The starting design is a 122-residue nanobody modelled against the BRCT domain of DNA ligase from Chlorobium phaeovibrioides, where it lies across a helix and a neighbouring loop.

Target sequence: LVNTNFEGLTVVFTGGLQRHDRSSAGELVVARGGIVVSTVSKKTGLVVAGKEAGSKLEKARKLGLRIITEDEFDALL

Starting design: QVQLVESGGGLVQPGGSLRLSCAASGRTFGLSSFWAMAWFRQAPGQGLEAVATILRRGGRTYYADSVKGRFTISRDNSKNTLYLQMNSLRAEDTAVYYCAALWFDDDDEDYWGQGTLVTVSS

Here is the predicted structure of the unmutated complex.
Amino acid sequence: LVNTNFEGLTVVFTGGLQRHDRSSAGELVVARGGIVVSTVSKKTGLVVAGKEAGSKLEKARKLGLRIITEDEFDALL
Amino acid sequence: QVQLVESGGGLVQPGGSLRLSCAASGRTFGLSSFWAMAWFRQAPGQGLEAVATILRRGGRTYYADSVKGRFTISRDNSKNTLYLQMNSLRAEDTAVYYCAALWFDDDDEDYWGQGTLVTVSS
């Protein structure tokens, strides 16, 4: 395990990432104790919003979830 | 459309072993089409915990620290089946275990099974 920065977190990606493809970004989360899923729910721990994020971002806002940018995601690696 | 059905749960003594199975049906996609497959668990009064993940790319596996060395995730693509081998079981492993197939895409939904109960008790 690289570190535990995402341990216990369920992470959703929405929108386009500039420095990662989706698969590589998912591997970074899993290597750090998290898990990536496609569906935003009350149990989602973190939403990473890239460019042109869609309806998942709006759902995350409605649920009051933690939303971060790609730069902020990179700072947590 | 994919359906996931878990089996293999039950009552087991501490130190015992169980093997969970997750059979996928639906012929549009095989298990290797998903970005990842994973086992999650939820104990009474607790949140959902990711237990083990197997990625499509390279078949890499990841485990929660609480199960490392005791649990092994694997898949058999010819049977469209995901497995979780659970050894050296402890009371804290008692939970409902869920299988998930993860697309990792804005346009697709993940698929989840209905769960299988594992009880570890003397």
């Amino acid at each position: 395990l690289v570190n535990t920065n995402f341990e216990g977190l369920t992470v959703v990606f929405t929108g386009g990432l500039q420095r990662h493809d989706r698969s590589s970004a998912g591997e970074l989360v899993v290597a750090r104790g998290g898990i990536v899923v496609s569906t935003v729910s009350k149990k989602t721990g973190l939403v990473v919003a890239g460019k042109e994020a869609g309806s998942k971002l709006e759902k995350a806002r409605k649920l009051g979830l933690r939303i971060i940018t790609e730069d902020e995601f990179d700072a947590l690696l | 459309q994919v359906q996931l059905v878990e089996s293999g749960g039950g009552l087991v003594q501490p130190g015992g072993s169980l093997r969970l199975s997750c059979a996928a049906s639906g012929r549009t996609f095989g298990l290797s089409s998903f970005w990842a497959m994973a086992w999650f668990r939820q104990a009474p009064g607790q949140g959902l915990e990711a237990v083990a993940t197997i990625l499509r790319r390279g078949g890499r596996t990841y485990y929660a620290d609480s199960v490392k060395g005791r649990f092994t995730i694997s898949r058999d693509n010819s049977k469209n089946t995901l497995y979780l081998q659970m050894n050296s079981l402890r009371a804290e492993d008692t939970a409902v275990y869920y299988c998930a197939a993860l697309w990792f895409d804005d346009d697709d939904e993940d698929y989840w099974g209905q769960g299988t109960l594992v009880t570890v008790s003397s």

Residues are numbered sequentially along each chain, not by an antibody scheme. All structures and outcomes here are computed rather than measured, with effects on binding predicted by scoring modelled interfaces.

Binder W35 in CDR1, and T53, L55 and Y62 in CDR2, cover the target helix between S23 and A31, where binder R60 forms a salt bridge with target E27. Binder F40, A50, T53 and L102 surround I35 of the target loop. In CDR3, F104 lies against a patch including target F13, D106 pairs with target R22 and K56, and D110 hydrogen-bonds to target S38. Each step edits the parent, the best design so far, and is compared with it.

Step 1 makes W35Y and D105R. Binder W35 hydrogen-bonds to target S23 and touches G26, V30 and V36, while the backbone of binder D105 bonds to target S38. The variant scores far above the parent, and both edits are carried forward. Y35 now hydrogen-bonds to the backbone of target V36, and R105 rests against target R22, although the salt bridges to target E27 and K56 are lost. The tyrosine hydroxyl may help anchor the target loop, but neither edit can be credited alone.

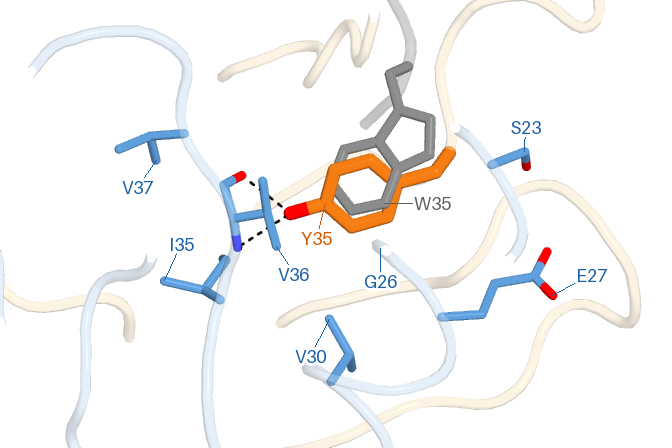
W35Y near target S23, G26 and V36, with the old side chain gray, the new one orange and target residues blue. Here and below, any dashes link polar atoms that lie close in one sampled model; the description keeps to bonds found in a majority of the models.

Step 2 combines M37T and E109K. Binder M37 has no consistent target contact, and E109 only grazes target S38. The pair scores far below the parent, and no reliable pose emerges. Lost contacts do not explain this, though position 37 normally faces the nanobody core, where threonine might support CDR1 poorly.

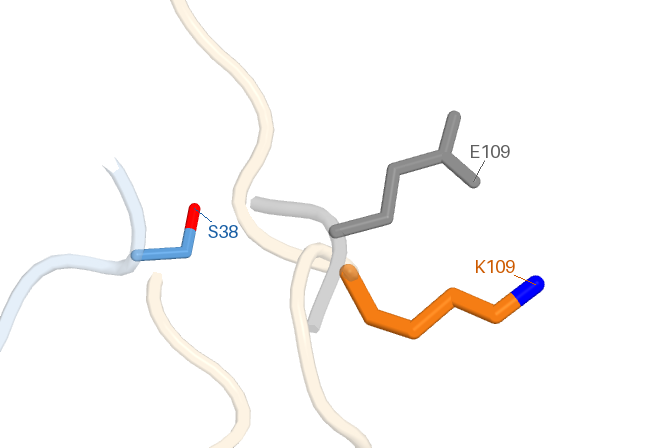
E109K beside target S38.

Step 3 tries Y35F and D110E. Binder Y35 bonds to the backbone of target V36, while D110 lies against target V37 and hydrogen-bonds to both the side chain and backbone of S38. The result scores far below the parent and cannot be placed with confidence. Removing a hydroxyl or lengthening an acidic side chain could each disrupt closely fitted hydrogen bonds.

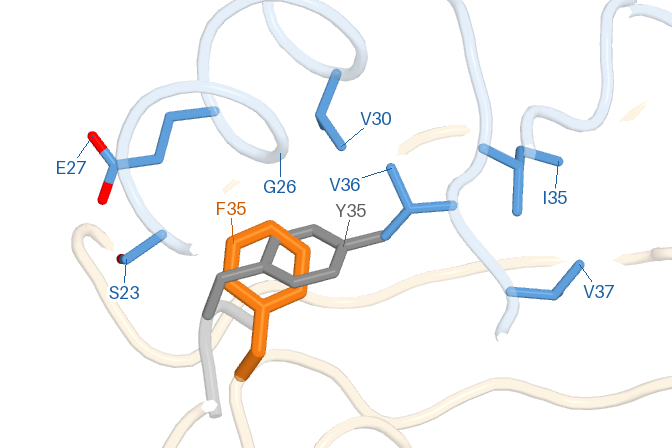
Y35F near target S23, G26 and V36.

In step 4, D106N replaces the binder's salt-bridge partner for target R22, and D110M replaces its hydrogen-bonding partner for target S38. This design scores far below the parent, with no dependable pose. Asparagine lacks the charge and methionine cannot reproduce the carboxylate's hydrogen bonds, so either loss may be responsible.

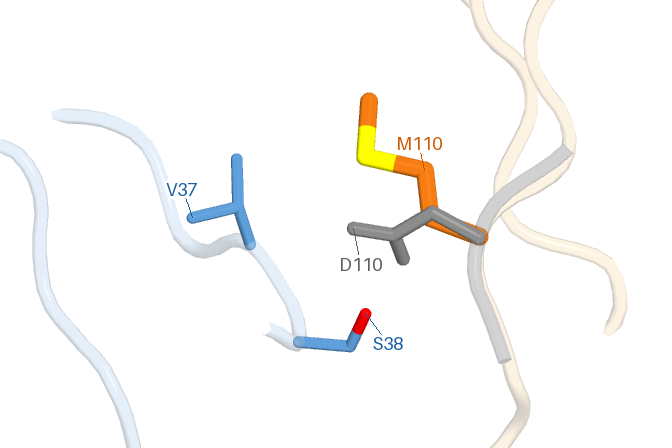
D110M near target V37 and S38, with the variant overlaid on the parent's pose.

Step 5 introduces F34L and Y62W. Binder F34 brushes target S23, and Y62 sits against target L1, V30 and A31. Together the edits score far below the parent, leaving the pose uncertain. Tryptophan may be too large for that patch, or leucine may alter the shape of CDR1.

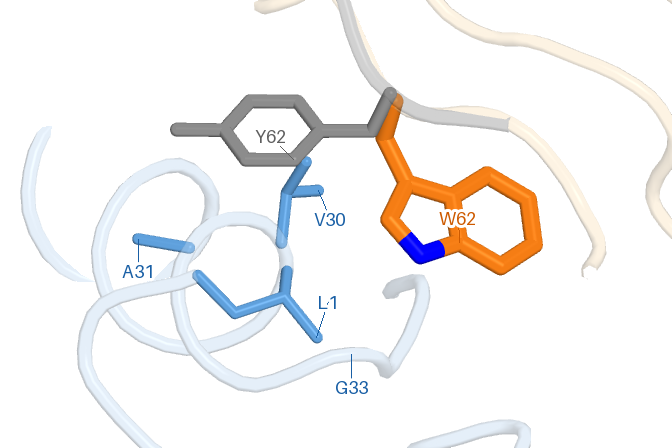
Y62W near target L1, V30 and A31, overlaid on the parent's pose.

Step 6 is the single edit T53I, at a CDR2 residue touching target V30. It scores below the parent. I53 reaches target I35 as well as V30, and binder R56 and R57 gain contacts with the helix. However, binder A50 leaves target I35, and F104 leaves target A25 and V36. The larger side chain seems to gain its contact at the expense of packing elsewhere.

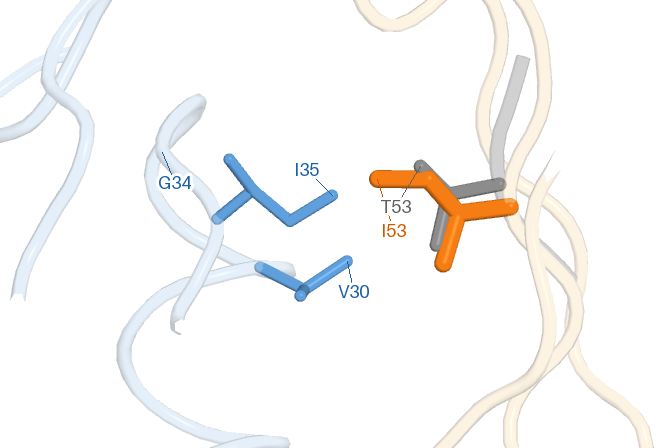
T53I near target V30, G34 and I35.

Step 7 changes CDR3 with L102T and F104Y. Binder L102 meets target I35, and F104 lies on target F13, R22, A25 and V36. The variant scores far below the parent and has no trustworthy pose. Both edits bring a hydroxyl to largely nonpolar contacts, where burying it may be costly.

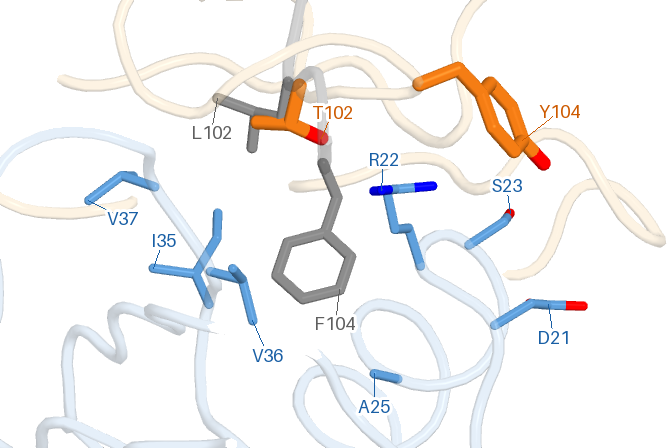
L102T and F104Y near target R22, A25, I35 and V36, overlaid on the parent's pose.

Step 8 pairs Y35L with D106G. Binder Y35 contacts target S23, G26 and V36, and D106 forms a salt bridge with target R22. Scoring far below the parent, the design yields no clear placement. Leucine cannot supply tyrosine's hydrogen bond, while glycine removes a charge and may loosen CDR3; either could matter.

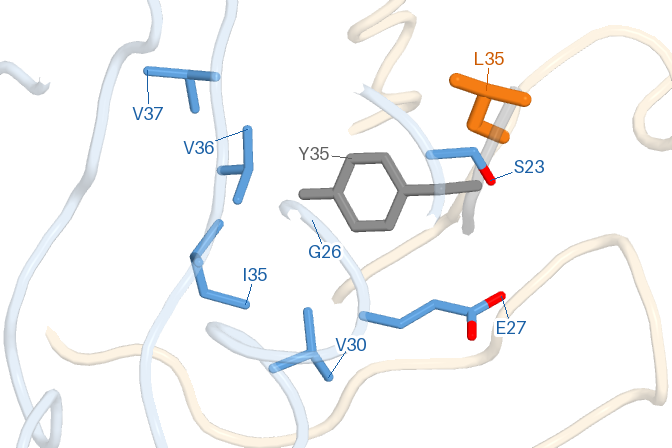
Y35L near target S23, G26 and V36.

Step 9 makes R56I, at a CDR2 position with no persistent target contact. It scores above the parent and is kept. I56 makes no steady contact either, but CDR3 rearranges, with W103 taking over from F104 on target F13, R22 and A25. Tryptophan may cover this patch better, although the contacts do not reveal how a CDR2 edit brings that about.

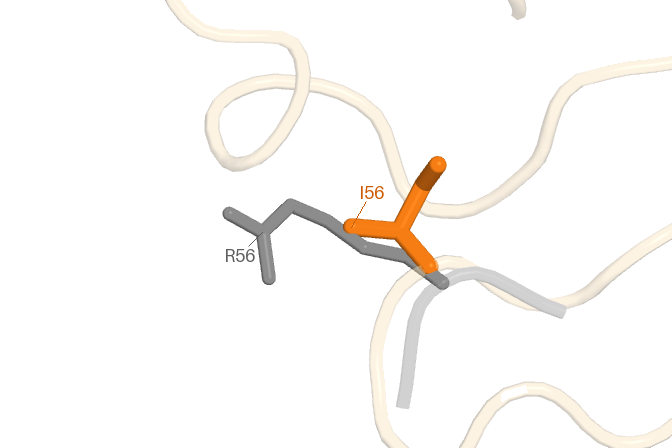
R56I, with no target residue close enough to be drawn.

Step 10 tests E109K alone, where the binder's glutamate lightly touches target S38. The variant scores about level with the parent and is not kept. K109 makes the same marginal contact, so charge here appears to matter little. This points toward M37T as the liability in step 2, though that step had a different parent.

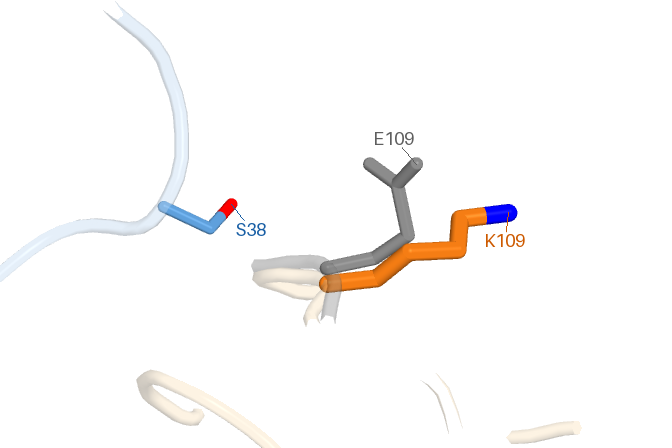
E109K beside target S38.

Step 11 joins F104S to E109K. Binder F104 now holds target R22 only through a backbone hydrogen bond, and E109 still skims target S38. The combination scores above the parent, and both edits are carried forward. S104 keeps the backbone bond, and K109 remains peripheral. Since E109K alone changes little, F104S is the likely contributor. The contacts do not show why, but an aromatic ring displaced by W103 may have become a burden.

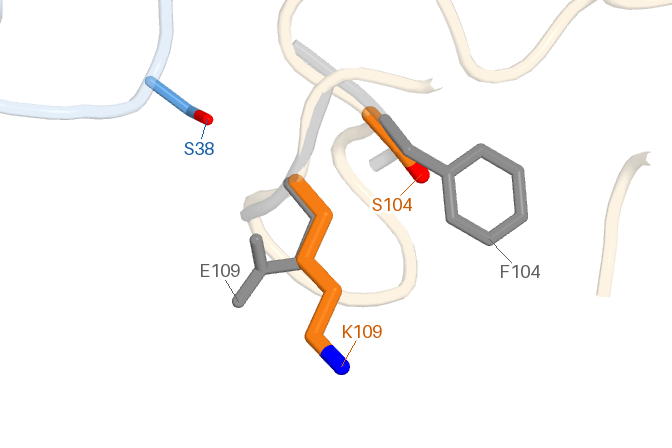
F104S and E109K, with target S38.

Step 12 makes D110V, at the binder aspartate that rests on target V37 and hydrogen-bonds to S38. This edit scores far below the parent, and the model finds no convincing pose. Valine has no side-chain hydrogen-bond acceptor, which suggests that the polar links to target S38 help hold the interface together.

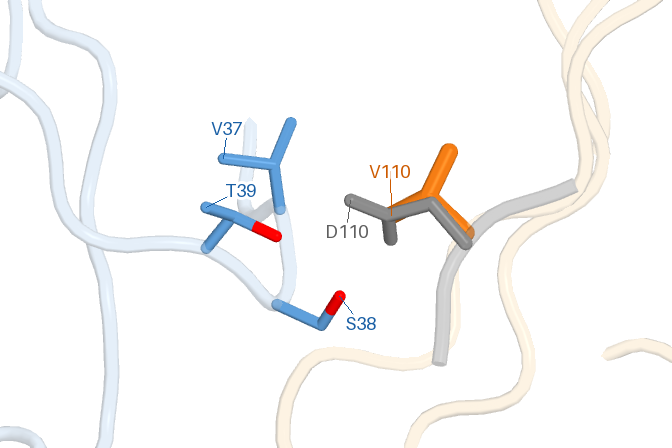
D110V near target V37, S38 and T39, overlaid on the parent's pose.

Step 13 brings Y35R and L55F. Binder Y35 touches target G26 and V30 and bonds to the V36 backbone, while L55 lies on target E27 and V30. The design scores far below the parent. The pose shifts, leaving R35 touching only target S23, while F55 adds target G26. Binder R57 loses its bonds to target S24 and E27, and binder R60 and Y62 engage E27 instead. These new contacts apparently cannot make up for those lost.

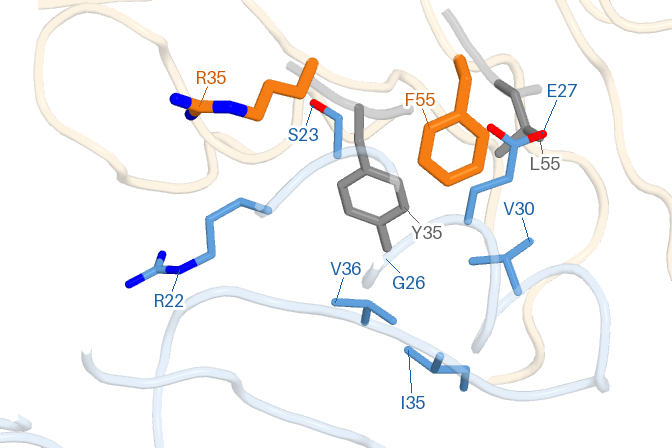
Y35R and L55F near target S23, G26, E27, V30 and V36.

Step 14 applies Y62T and D110T. Binder Y62 covers target L1, V30 and A31, and D110 engages target V37 and S38. The pair scores far below the parent, with its placement unresolved. Threonine probably matches neither the reach of the ring nor the bonding of the carboxylate, but the two effects are not separated.

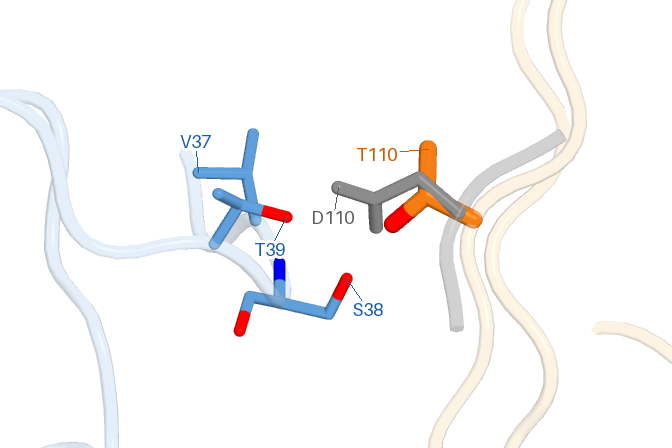
D110T near target V37, S38 and T39, overlaid on the parent's pose.

Step 15 makes S104W and R105D. The backbone of binder S104 bonds to target R22, and R105 is in faint contact with target R22 and S23. The result scores far below the parent. W104 spreads over target S23, G26, E27 and V30 without the backbone bond, D105 only grazes target R22, and binder R57 loses its bond to target S24. The bulky ring may disturb polar contacts along the helix, though the charge reversal could also contribute.

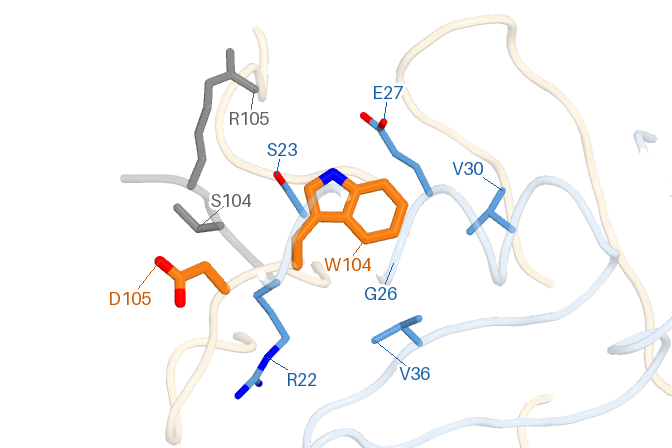
S104W and R105D near target R22, S23, G26, E27 and V30, with the parent overlaid on the new pose.

Step 16 exchanges aromatics through Y35W and W103Y. Binder Y35 bonds to the backbone of target V36, and W103 covers target F13, R22, A25, V36 and S38. The exchange scores far below the parent. W35 retains packing but lacks that hydrogen bond, and Y103 scarcely reaches target R22. Binder L55, R57 and S104 also lose contacts. The missing bond and the vacated patch are both plausible causes.

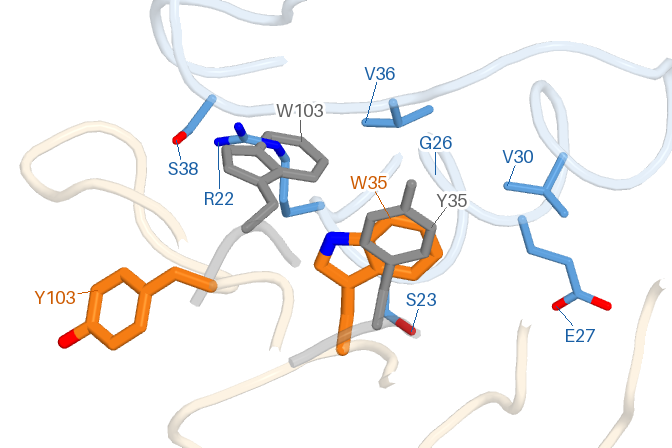
Y35W and W103Y near target R22, G26, V30, V36 and S38.

The best design is that of step 11, which carries W35Y, R56I, F104S, D105R and E109K. It scores far above the starting design, and its interface is predicted with confidence.

Final design: QVQLVESGGGLVQPGGSLRLSCAASGRTFGLSSFYAMAWFRQAPGQGLEAVATILIRGGRTYYADSVKGRFTISRDNSKNTLYLQMNSLRAEDTAVYYCAALWSRDDDKDYWGQGTLVTVSS

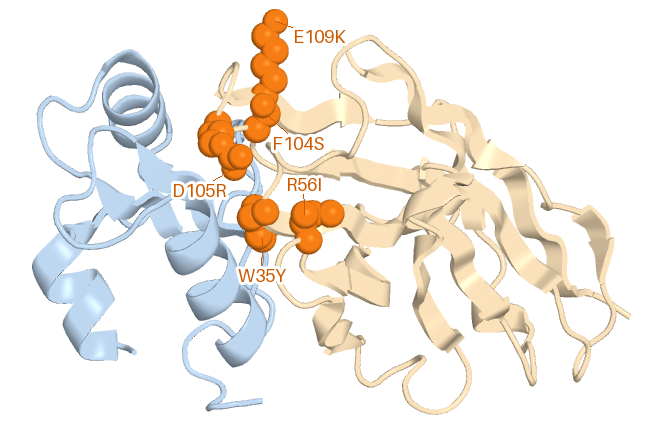
The final complex, with the target pale blue, the binder pale orange and side chains that differ from the start as orange spheres.

Against this target, the predictions favor hydrogen bonds to the loop combined with nonpolar packing along the helix. Aspartate at binder position 110, bonded to target S38, has the most direct support. Tyrosine at 35, reaching the backbone of target V36, and tryptophan at 103, covering the patch around target F13, are also favored, although edits to them always came with another change. Around these, binder F40, A50 and L102 enclose target I35, while binder T53, L55 and Y62 cover target V30. Complementary charges complete the modelled interface, with binder R57 meeting target E27 and binder D108 meeting target R22 and K56.

The predictions also favor isoleucine over arginine at binder position 56 and a small residue at 104 once W103 occupies the patch, while 109 tolerates either charge. They disfavor replacing binder D110 or enlarging T53 to isoleucine and, less certainly, replacing Y35, M37, Y62 or W103. Extra bulk that adds contacts while displacing existing ones is not expected to improve binding.